# Reshaping a minibinder against L-2-amino-thiazoline-4-carboxylic acid hydrolase

The binder covers a surface made mostly of strands and loops, where exposed nonpolar side chains lie among charged ones. That surface belongs to L-2-amino-thiazoline-4-carboxylic acid hydrolase from Bacillota, possibly represented here by a single domain.

Target sequence: MAQVKTIGEAVRNMSVLMANMYYHLTKAVIEDFGDEAKESFKRAIIEFGHERGRNIAKNVLDAGLPLTLENLDKFYDIPIAEGWDLHRSYENDMKMNVTDSCTFATVWLEKNWAEVGHIYCLIDIAIREGYSSNVKFCPVKNILEGDPHCQSLTVYRDISKKGQ

Starting minibinder, 83 residues: MDFDEIMDLLLKRAKKVFDEEEQEKFREILEVVRERYEKNKNGDDKELHELIVIVIELLNSRRGGELFDSVLDAAKEALDDDD

In silico complex, binder last:
């Protein structure tokens, strides 16, 4: 009956494994080395996000396109809309995202790991930093903080015109 | 996307990031942003957009106290330049 998976189902299945791997790795490291390890997790996640963002930017530029908010979505490195039940709206160099469900958050809440899991959410800021200095990301709601969904605002600013 | 909605979301984020004193200063900054918005609601307002980006940078810095006064001063100067 469920032998063929949709893209969303496949992404969510992999996300369960990734979230559980993150849980077991971070738990083991915290148990062995204490809460100081959280700073290493933050650094690693930021580095990973910067790497992802730079790769997306490279693909956009290789296609001869500008580093806009819309092209970030078109060239994103995972099918986020299918896996996260994502809703988007764009207006005047701003983008609002609402994510009604997050498999990572579901796993970490069940394991009582929301605080350490929430560290991983820095990845979204880091991806935008790696993508373009003209793009700023603001998380405004997060399931791991007790909100009913995740919500974020992304804004484009052309810094080459700053000062006038 | 509605300006009032954006402002409410930024304030909600500030309640999670800032202490009470910082939240009050942040509200003051948002009032200046609103005043700029009301001045030029029908046009493409690059200064309003820049103010919103600066507010987002403030929220992401998590060091609000160091930056609030300078951000507020910059926002007030942006309003005065329209005379």
């Amino acid at each position: 009956m469920a032998q063929v998976k949709t893209i969303g189902e496949a992404v969510r299945n992999m996300s369960v494994l990734m979230a559980n791997m993150y849980y077991h790795l971070t738990k083991a490291v915290i148990e062995d080395f204490g809460d100081e390890a959280k700073e290493s997790f933050k650094r690693a996640i930021i580095e990973f996000g910067h790497e992802r963002g730079r790769n997306i930017a490279k693909n956009v530029l290789d296609a001869g396109l500008p580093l806009t908010l819309e092209n970030l979505d078109k060239f994103y490195d995972i099918p986020i809309a299918e896996g996260w039940d994502l809703h988007r709206s764009y207006e005047n160099d701003m983008k609002m995202n609402v994510t009604d469900s997050c498999t990572f958050a579901t796993v970490w809440l069940e394991k009582n790991w929301a605080e350490v899991g929430h560290i991983y959410c820095l990845i979204d800021i880091a991806i935008r930093e790696g993508y373009s200095s003209n793009v700023k990301f603001c998380p405004v709601k997060n399931i791991l903080e007790g909100d009913p969904h995740c919500q974020s605002l992304t804004v484009y600013r052309d810094i080459s015109k700053k000062g006038q | 996307m509605d300006f009032d909605e954006i402002m409410d979301l930024l304030l909600k984020r500030a309640k999670k990031v800032f202490d009470e004193e910082e939240q009050e200063k942040f509200r003051e900054i948002l009032e200046v942003v609103r005043e700029r918005y009301e001045k030029n609601k029908n046009g493409d307002d690059k200064e309003l957009h820049e103010l919103i980006v600066i507010v987002i940078e403030l929220l992401n810095s998590r060091r609000g106290g160091e930056l609030f006064d300078s951000v507020l001063d910059a926002a007030k100067e942006a309003l005065d330049d329209d005379d």

All structures and effects on binding come from computation, not experiment.

The binder's first and third helices face target residues including Met94, Met96, Cys138, Val140 and Val155, with Lys136, Arg157, Glu145 and Asp147 offering charges. Each round mutates the parent, meaning the best design so far.

## Round 1: K46A and H49N

In the binder's third helix, Lys46 has no steady target contact and His49 rests against the target's Asp93. What do two smaller side chains do?

Prediction: The pair is expected to help, and this becomes the parent. Ala46 touches the target's Lys161, while Asn49 hydrogen-bonds to the target backbone at Asn92 and Tyr156. Those bonds may explain the gain, but neither mutation is tested alone.

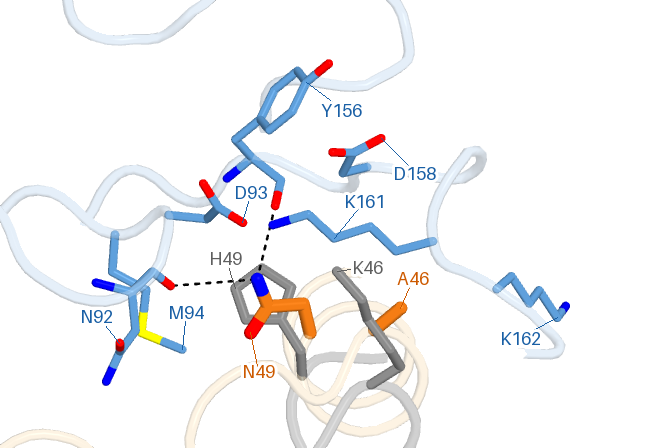
H49N and K46A near the target's Asn92, Asp93, Tyr156 and Lys161, with old side chains gray, new ones orange and target residues blue. Dashes in these pictures mark polar contacts in a single prediction; a bond that most other predictions lack is treated as absent in the text.

## Round 2: V53I

Val53, in the same helix, lies against the target's Lys136, Val155 and Arg157. Does an extra carbon matter?

Prediction: Predicted binding is unchanged, so the parent stays. Ile53 meets the same residues, suggesting that either branched side chain fits.

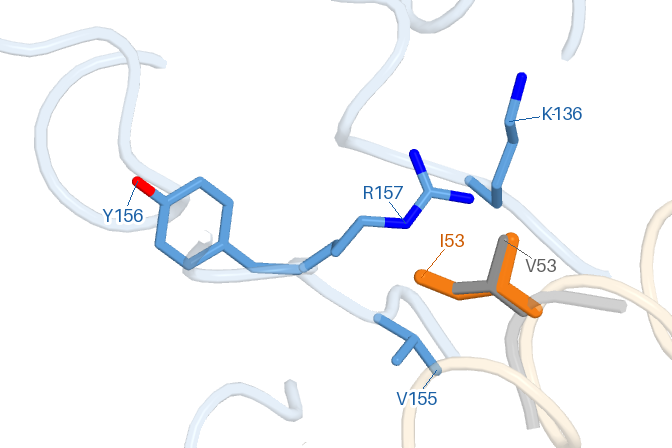
V53I with the target's Lys136, Val155 and Arg157.

## Round 3: I52R and E57G

The binder's Ile52 contacts the target's Met94 and Val155, and its Glu57 forms a salt bridge with the target's Lys136. How do arginine and glycine fare here?

Prediction: Together they are predicted to destabilize the complex severely and are discarded. No reliable binding arrangement emerges. A charge in a nonpolar patch, a lost salt bridge and a helix loosened by glycine could each contribute.

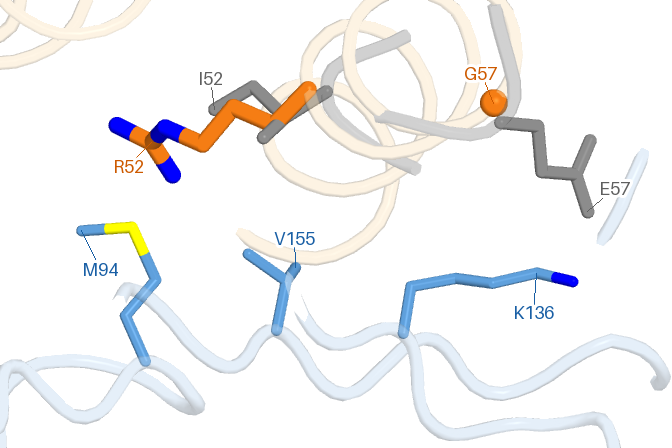
I52R and E57G with the target's Met94, Lys136 and Val155.

## Round 4: R13W

Arg13, in the binder's first helix, touches the target's Pro139 and Val140, hydrogen-bonds to the Pro139 backbone and pairs with Glu145. What happens with tryptophan?

Prediction: The variant is far inferior by the score, so arginine stays. The model cannot place this binder confidently. A rigid, neutral ring probably cannot reproduce arginine's reach and polar contacts.

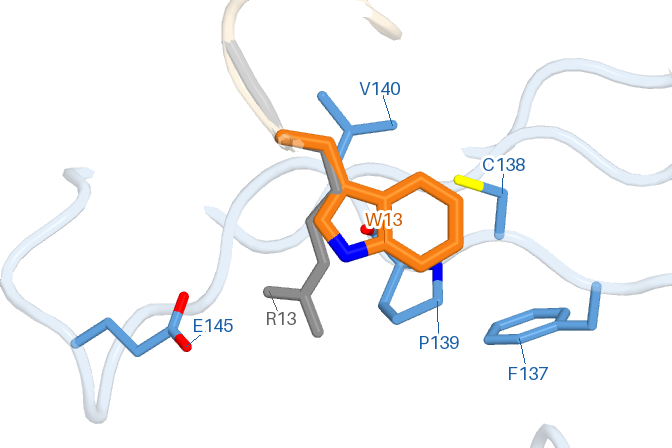
R13W, laid onto the parent's pose, near the target's Pro139, Val140 and Glu145.

## Round 5: L9F and E50Q

The binder's Leu9 sits against the target's Met96, Val140 and Gln151, while its Glu50 forms a salt bridge with the target's Arg157. What follows from adding a ring and neutralizing a charge?

Prediction: Predicted binding is sharply reduced, and both mutations are dropped. The binder's placement becomes uncertain. Crowding, the missing charge or both may be responsible.

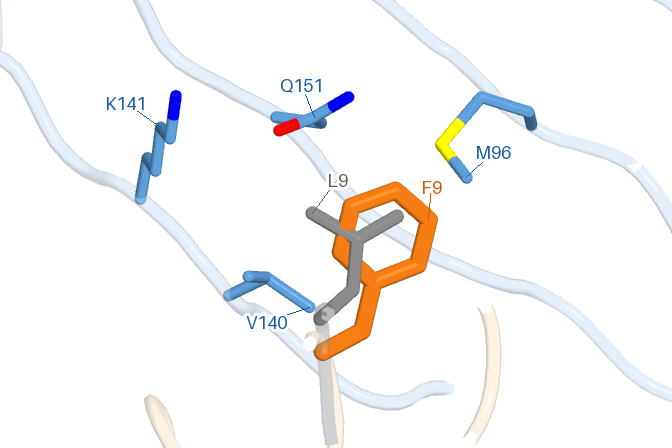
L9F with the target's Met96, Val140, Lys141 and Gln151.

## Round 6: E50R

The binder's Glu50 both leans on and pairs with the target's Arg157. What does reversing its charge do?

Prediction: This is predicted to be harmful, and glutamate stays. Arg50 still touches the target's Arg157, but repulsion between neighboring positive charges likely replaces attraction.

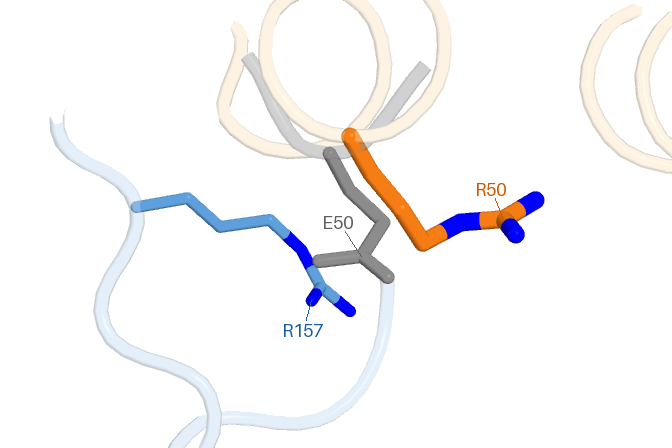
E50R beside the target's Arg157.

## Round 7: D44W

Asp44, in the loop before the binder's third helix, forms a salt bridge with the target's Lys161. How does an aromatic ring compare?

Prediction: D44W is predicted to stabilize the complex and joins the parent. Trp44 lies against the target's Asn92 and Met94, while the binder's Arg13 shifts from target Val140 and Glu145 toward Cys138. Covering the methionine plausibly outweighs the lost salt bridges, which water weakens at exposed sites.

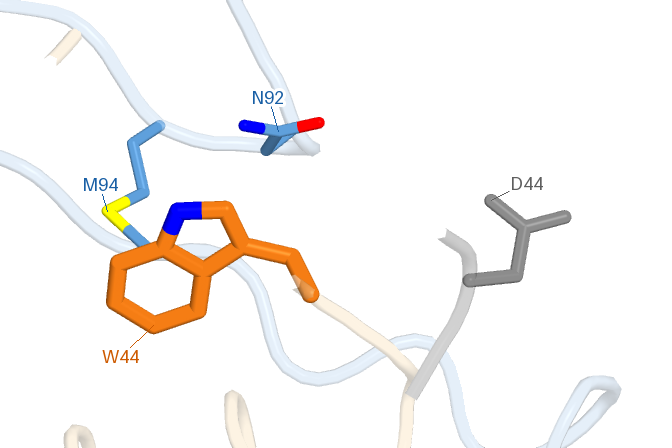
D44W near the target's Asn92 and Met94, with the old binder laid onto the new pose.

## Round 8: I56V

Ile56, in the binder's third helix, contacts the target's Lys136, Cys138 and Val155. What does removing a carbon do?

Prediction: It is predicted to be harmless but brings no gain, so the parent stands. Val56 reaches the same partners, apparently well enough, although the binder's Asn49 loses its contacts with target Val155 and Tyr156.

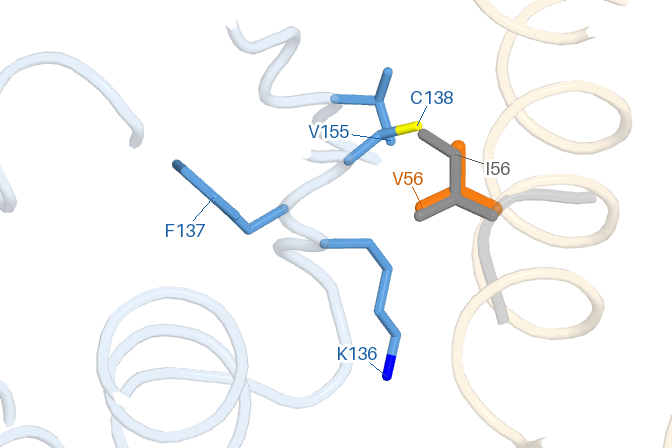
I56V with the target's Lys136, Cys138 and Val155.

## Round 9: E57D

The binder's Glu57 pairs with the target's Lys136. How does a shorter acid perform?

Prediction: The score is about level, and the parent is retained. Asp57 keeps the salt bridge, perhaps because the flexible lysine accommodates either length.

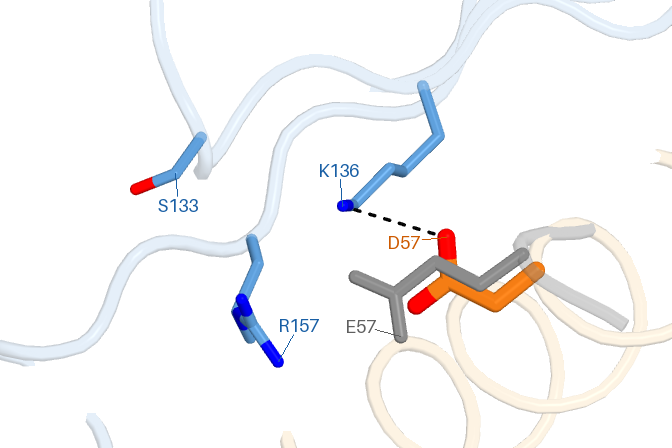
E57D with the target's Ser133, Lys136 and Arg157.

## Round 10: K16M

Lys16, in the binder's first helix, pairs with the target's Glu145 and Asp147 and hydrogen-bonds to the Val140 backbone. What if it becomes neutral methionine?

Prediction: The swap is expected neither to help nor to hurt, and is not kept. Met16 merely touches the target's Glu145, but the binder's Lys12 picks up a salt bridge with target Asp147, possibly compensating.

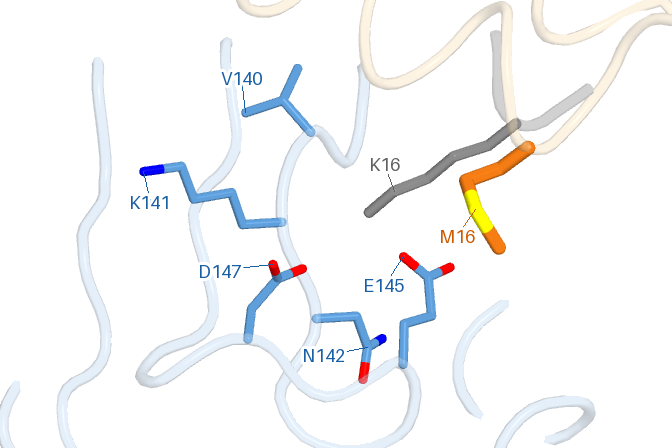
K16M with the target's Val140, Glu145 and Asp147.

## Round 11: L9Y

In this parent, the binder's Leu9 nestles against the target's Met96 and Val140. What does tyrosine do there?

Prediction: It is expected to hurt badly, so leucine remains. Tyr9 touches the target's Val140 and hydrogen-bonds to Gln151 but loses Met96, and several other binder contacts disappear. The site probably suits an aromatic ring poorly, which would also fit round 5.

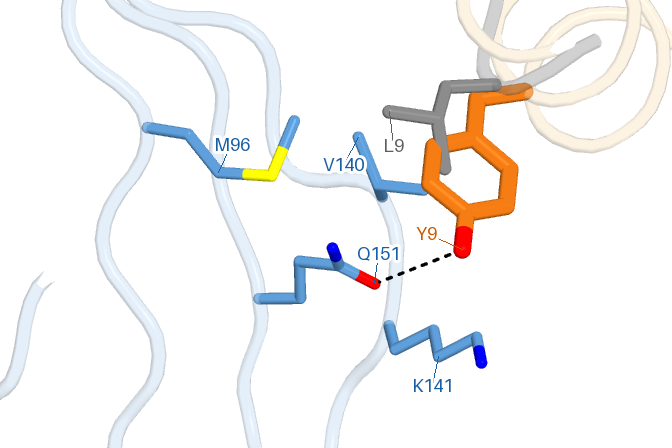
L9Y with the target's Met96, Val140 and Gln151.

## Round 12: M1Y

The binder's N-terminal Met1 lies on the target's Glu91, Met94 and Met96, with its backbone hydrogen-bonded to Glu91. How does tyrosine fare at this position?

Prediction: Predicted binding is essentially unchanged, and the parent stays. Tyr1 keeps those partners, touches target Tyr90 and adds hydrogen bonds to target Ser89, Asn92 and Met96. The extra contacts do not explain the flat result.

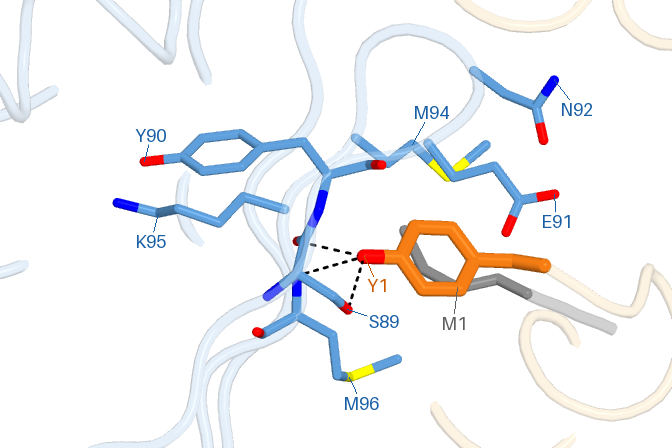
M1Y with the target's Ser89, Tyr90, Glu91, Met94 and Met96.

## Round 13: D45N

Asp45, in the binder loop beside Trp44, has no lasting target contact. Does removing its charge matter?

Prediction: Predicted binding is improved, making this the new parent. Asn45 makes no steady contact either. The binder's Arg13 regains target Val140 and Glu145 while other contacts lapse, so the cause is unclear and may be indirect.

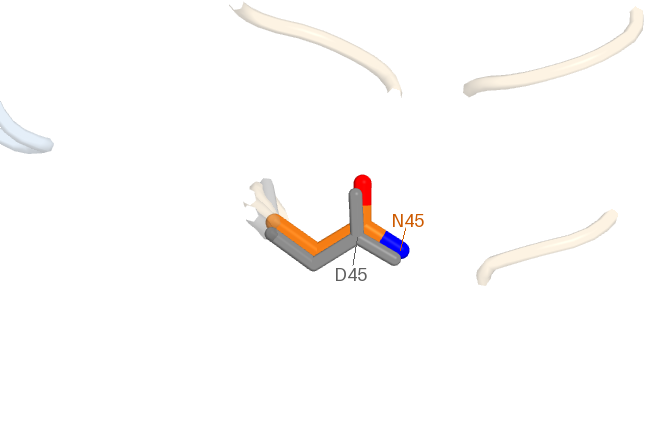
D45N, with no target residue close enough to be drawn.

## Round 14: E47V

Glu47, early in the binder's third helix, has no steady partner on the target. What does valine do?

Prediction: The variant is inferior by the score and is set aside. Val47 only grazes the target's Gly163, so contacts say little. Valine's weaker preference for helices is one possible reason.

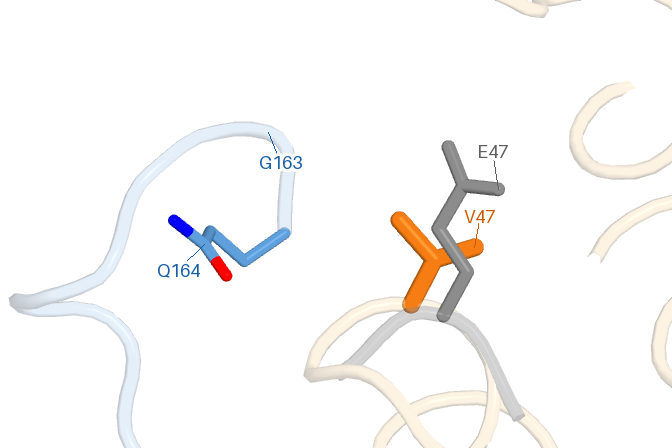
E47V near the target's Gly163 and Gln164.

## Round 15: M1F and Y37K

The binder's Met1 rests on the target's Glu91, Met94 and Met96, while Tyr37, in its second helix, has no steady contact. What comes of changing both?

Prediction: The pair is predicted to be harmless, with no advantage, and is not adopted. Phe1 preserves methionine's contacts and Lys37 stays clear of the target, which may explain the tie. The binder's Arg63 gains contacts with target Leu122, Ile125 and Glu129 without evident benefit.

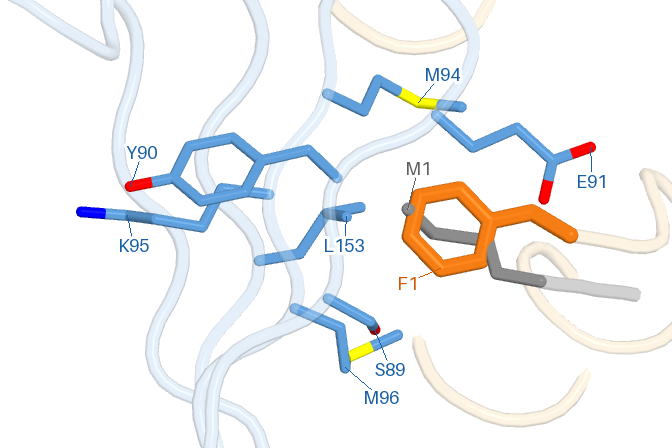
M1F with the target's Glu91, Met94 and Met96.

## Round 16: L10F

Leu10, in the binder's first helix, only brushes the target's Cys138 and Leu153. What does a larger side chain do?

Prediction: Predicted binding holds about steady, so the parent is kept. Phe10 makes fuller contact with both, but the binder's Lys16 loses its salt bridge with target Glu145. These changes may cancel.

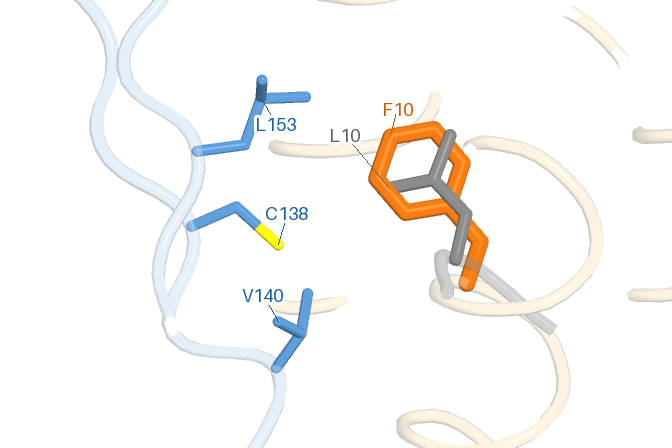
L10F with the target's Cys138, Val140 and Leu153.

## Round 17: E57Q

The binder's Glu57 still pairs with the target's Lys136. How does a neutral side chain of similar size compare?

Prediction: E57Q is predicted to destabilize the complex and is dropped. Gln57 scarcely reaches the lysine, and salt bridges from binder Glu50 and Arg13 also vanish. Since aspartate is tolerated here, charge seems to matter more than length.

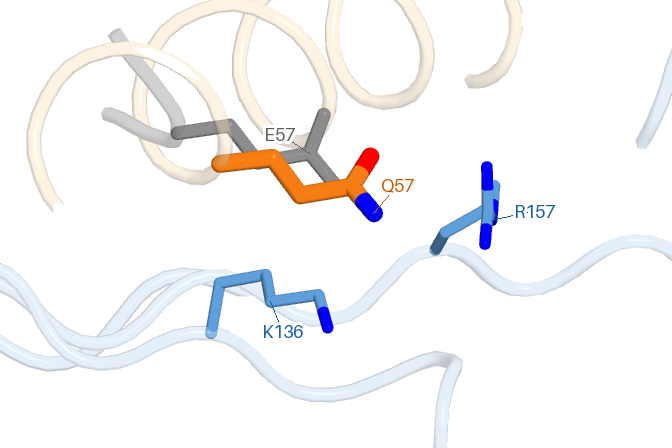
E57Q with the target's Lys136 and Arg157.

## Round 18: L59F

Leu59, late in the binder's third helix, lightly touches the target's Cys138. What happens with phenylalanine?

Prediction: This is expected to hurt, and leucine stays. Phe59 sits more firmly against the target's Cys138, which does not explain the loss. The ring might disturb the binder's own packing.

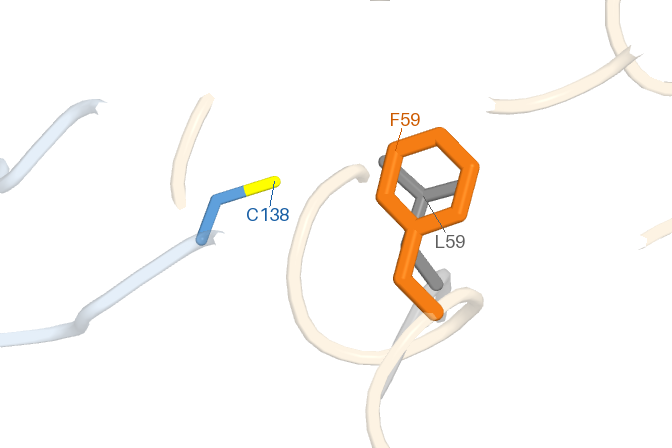
L59F beside the target's Cys138.

## The resulting design

The best design comes from round 13 and carries D44W, D45N, K46A and H49N. It is far superior to the start by the score, and its interface is modelled with confidence.

Final sequence: MDFDEIMDLLLKRAKKVFDEEEQEKFREILEVVRERYEKNKNGWNAELNELIVIVIELLNSRRGGELFDSVLDAAKEALDDDD

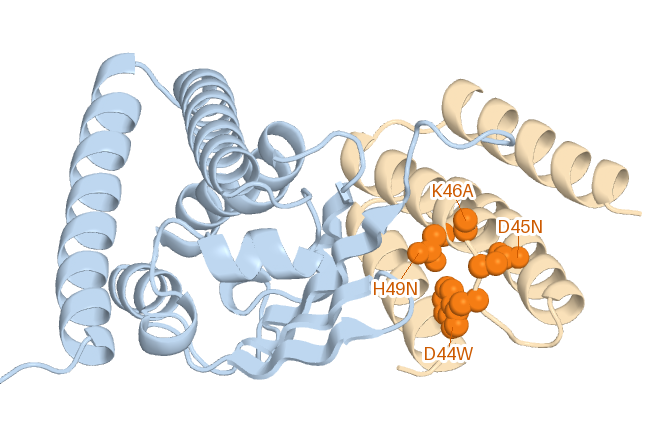
The whole final complex, with the target pale blue, the binder pale orange and side chains that differ from the start as orange spheres.

## What this target wants from a binder

The predictions favor fitted nonpolar side chains over the target's exposed methionines, valines and cysteine. Binder Leu9 suits target Met96 and Val140, binder Trp44 covers target Met94, and either valine or isoleucine serves at binder positions 53 and 56, over target Val155. Position 1 accepts methionine or an aromatic ring.

Around this patch, they favor matched polar groups: binder Glu50 facing target Arg157, an acid at binder position 57 facing target Lys136, and binder Arg13 reaching target Pro139 and Glu145. The charge of binder Lys16 appears dispensable. Binder Asn49 bonds to the target backbone, though its benefit is inseparable from that of Ala46, and binder Asn45 is favored for unclear reasons.

The predictions argue against tyrosine at binder position 9, tryptophan at 13, valine at 47, arginine at 50, glutamine at 57 and phenylalanine at 59, as well as the pairs I52R with E57G and L9F with E50Q. More contact alone does not reliably improve predicted binding on this surface.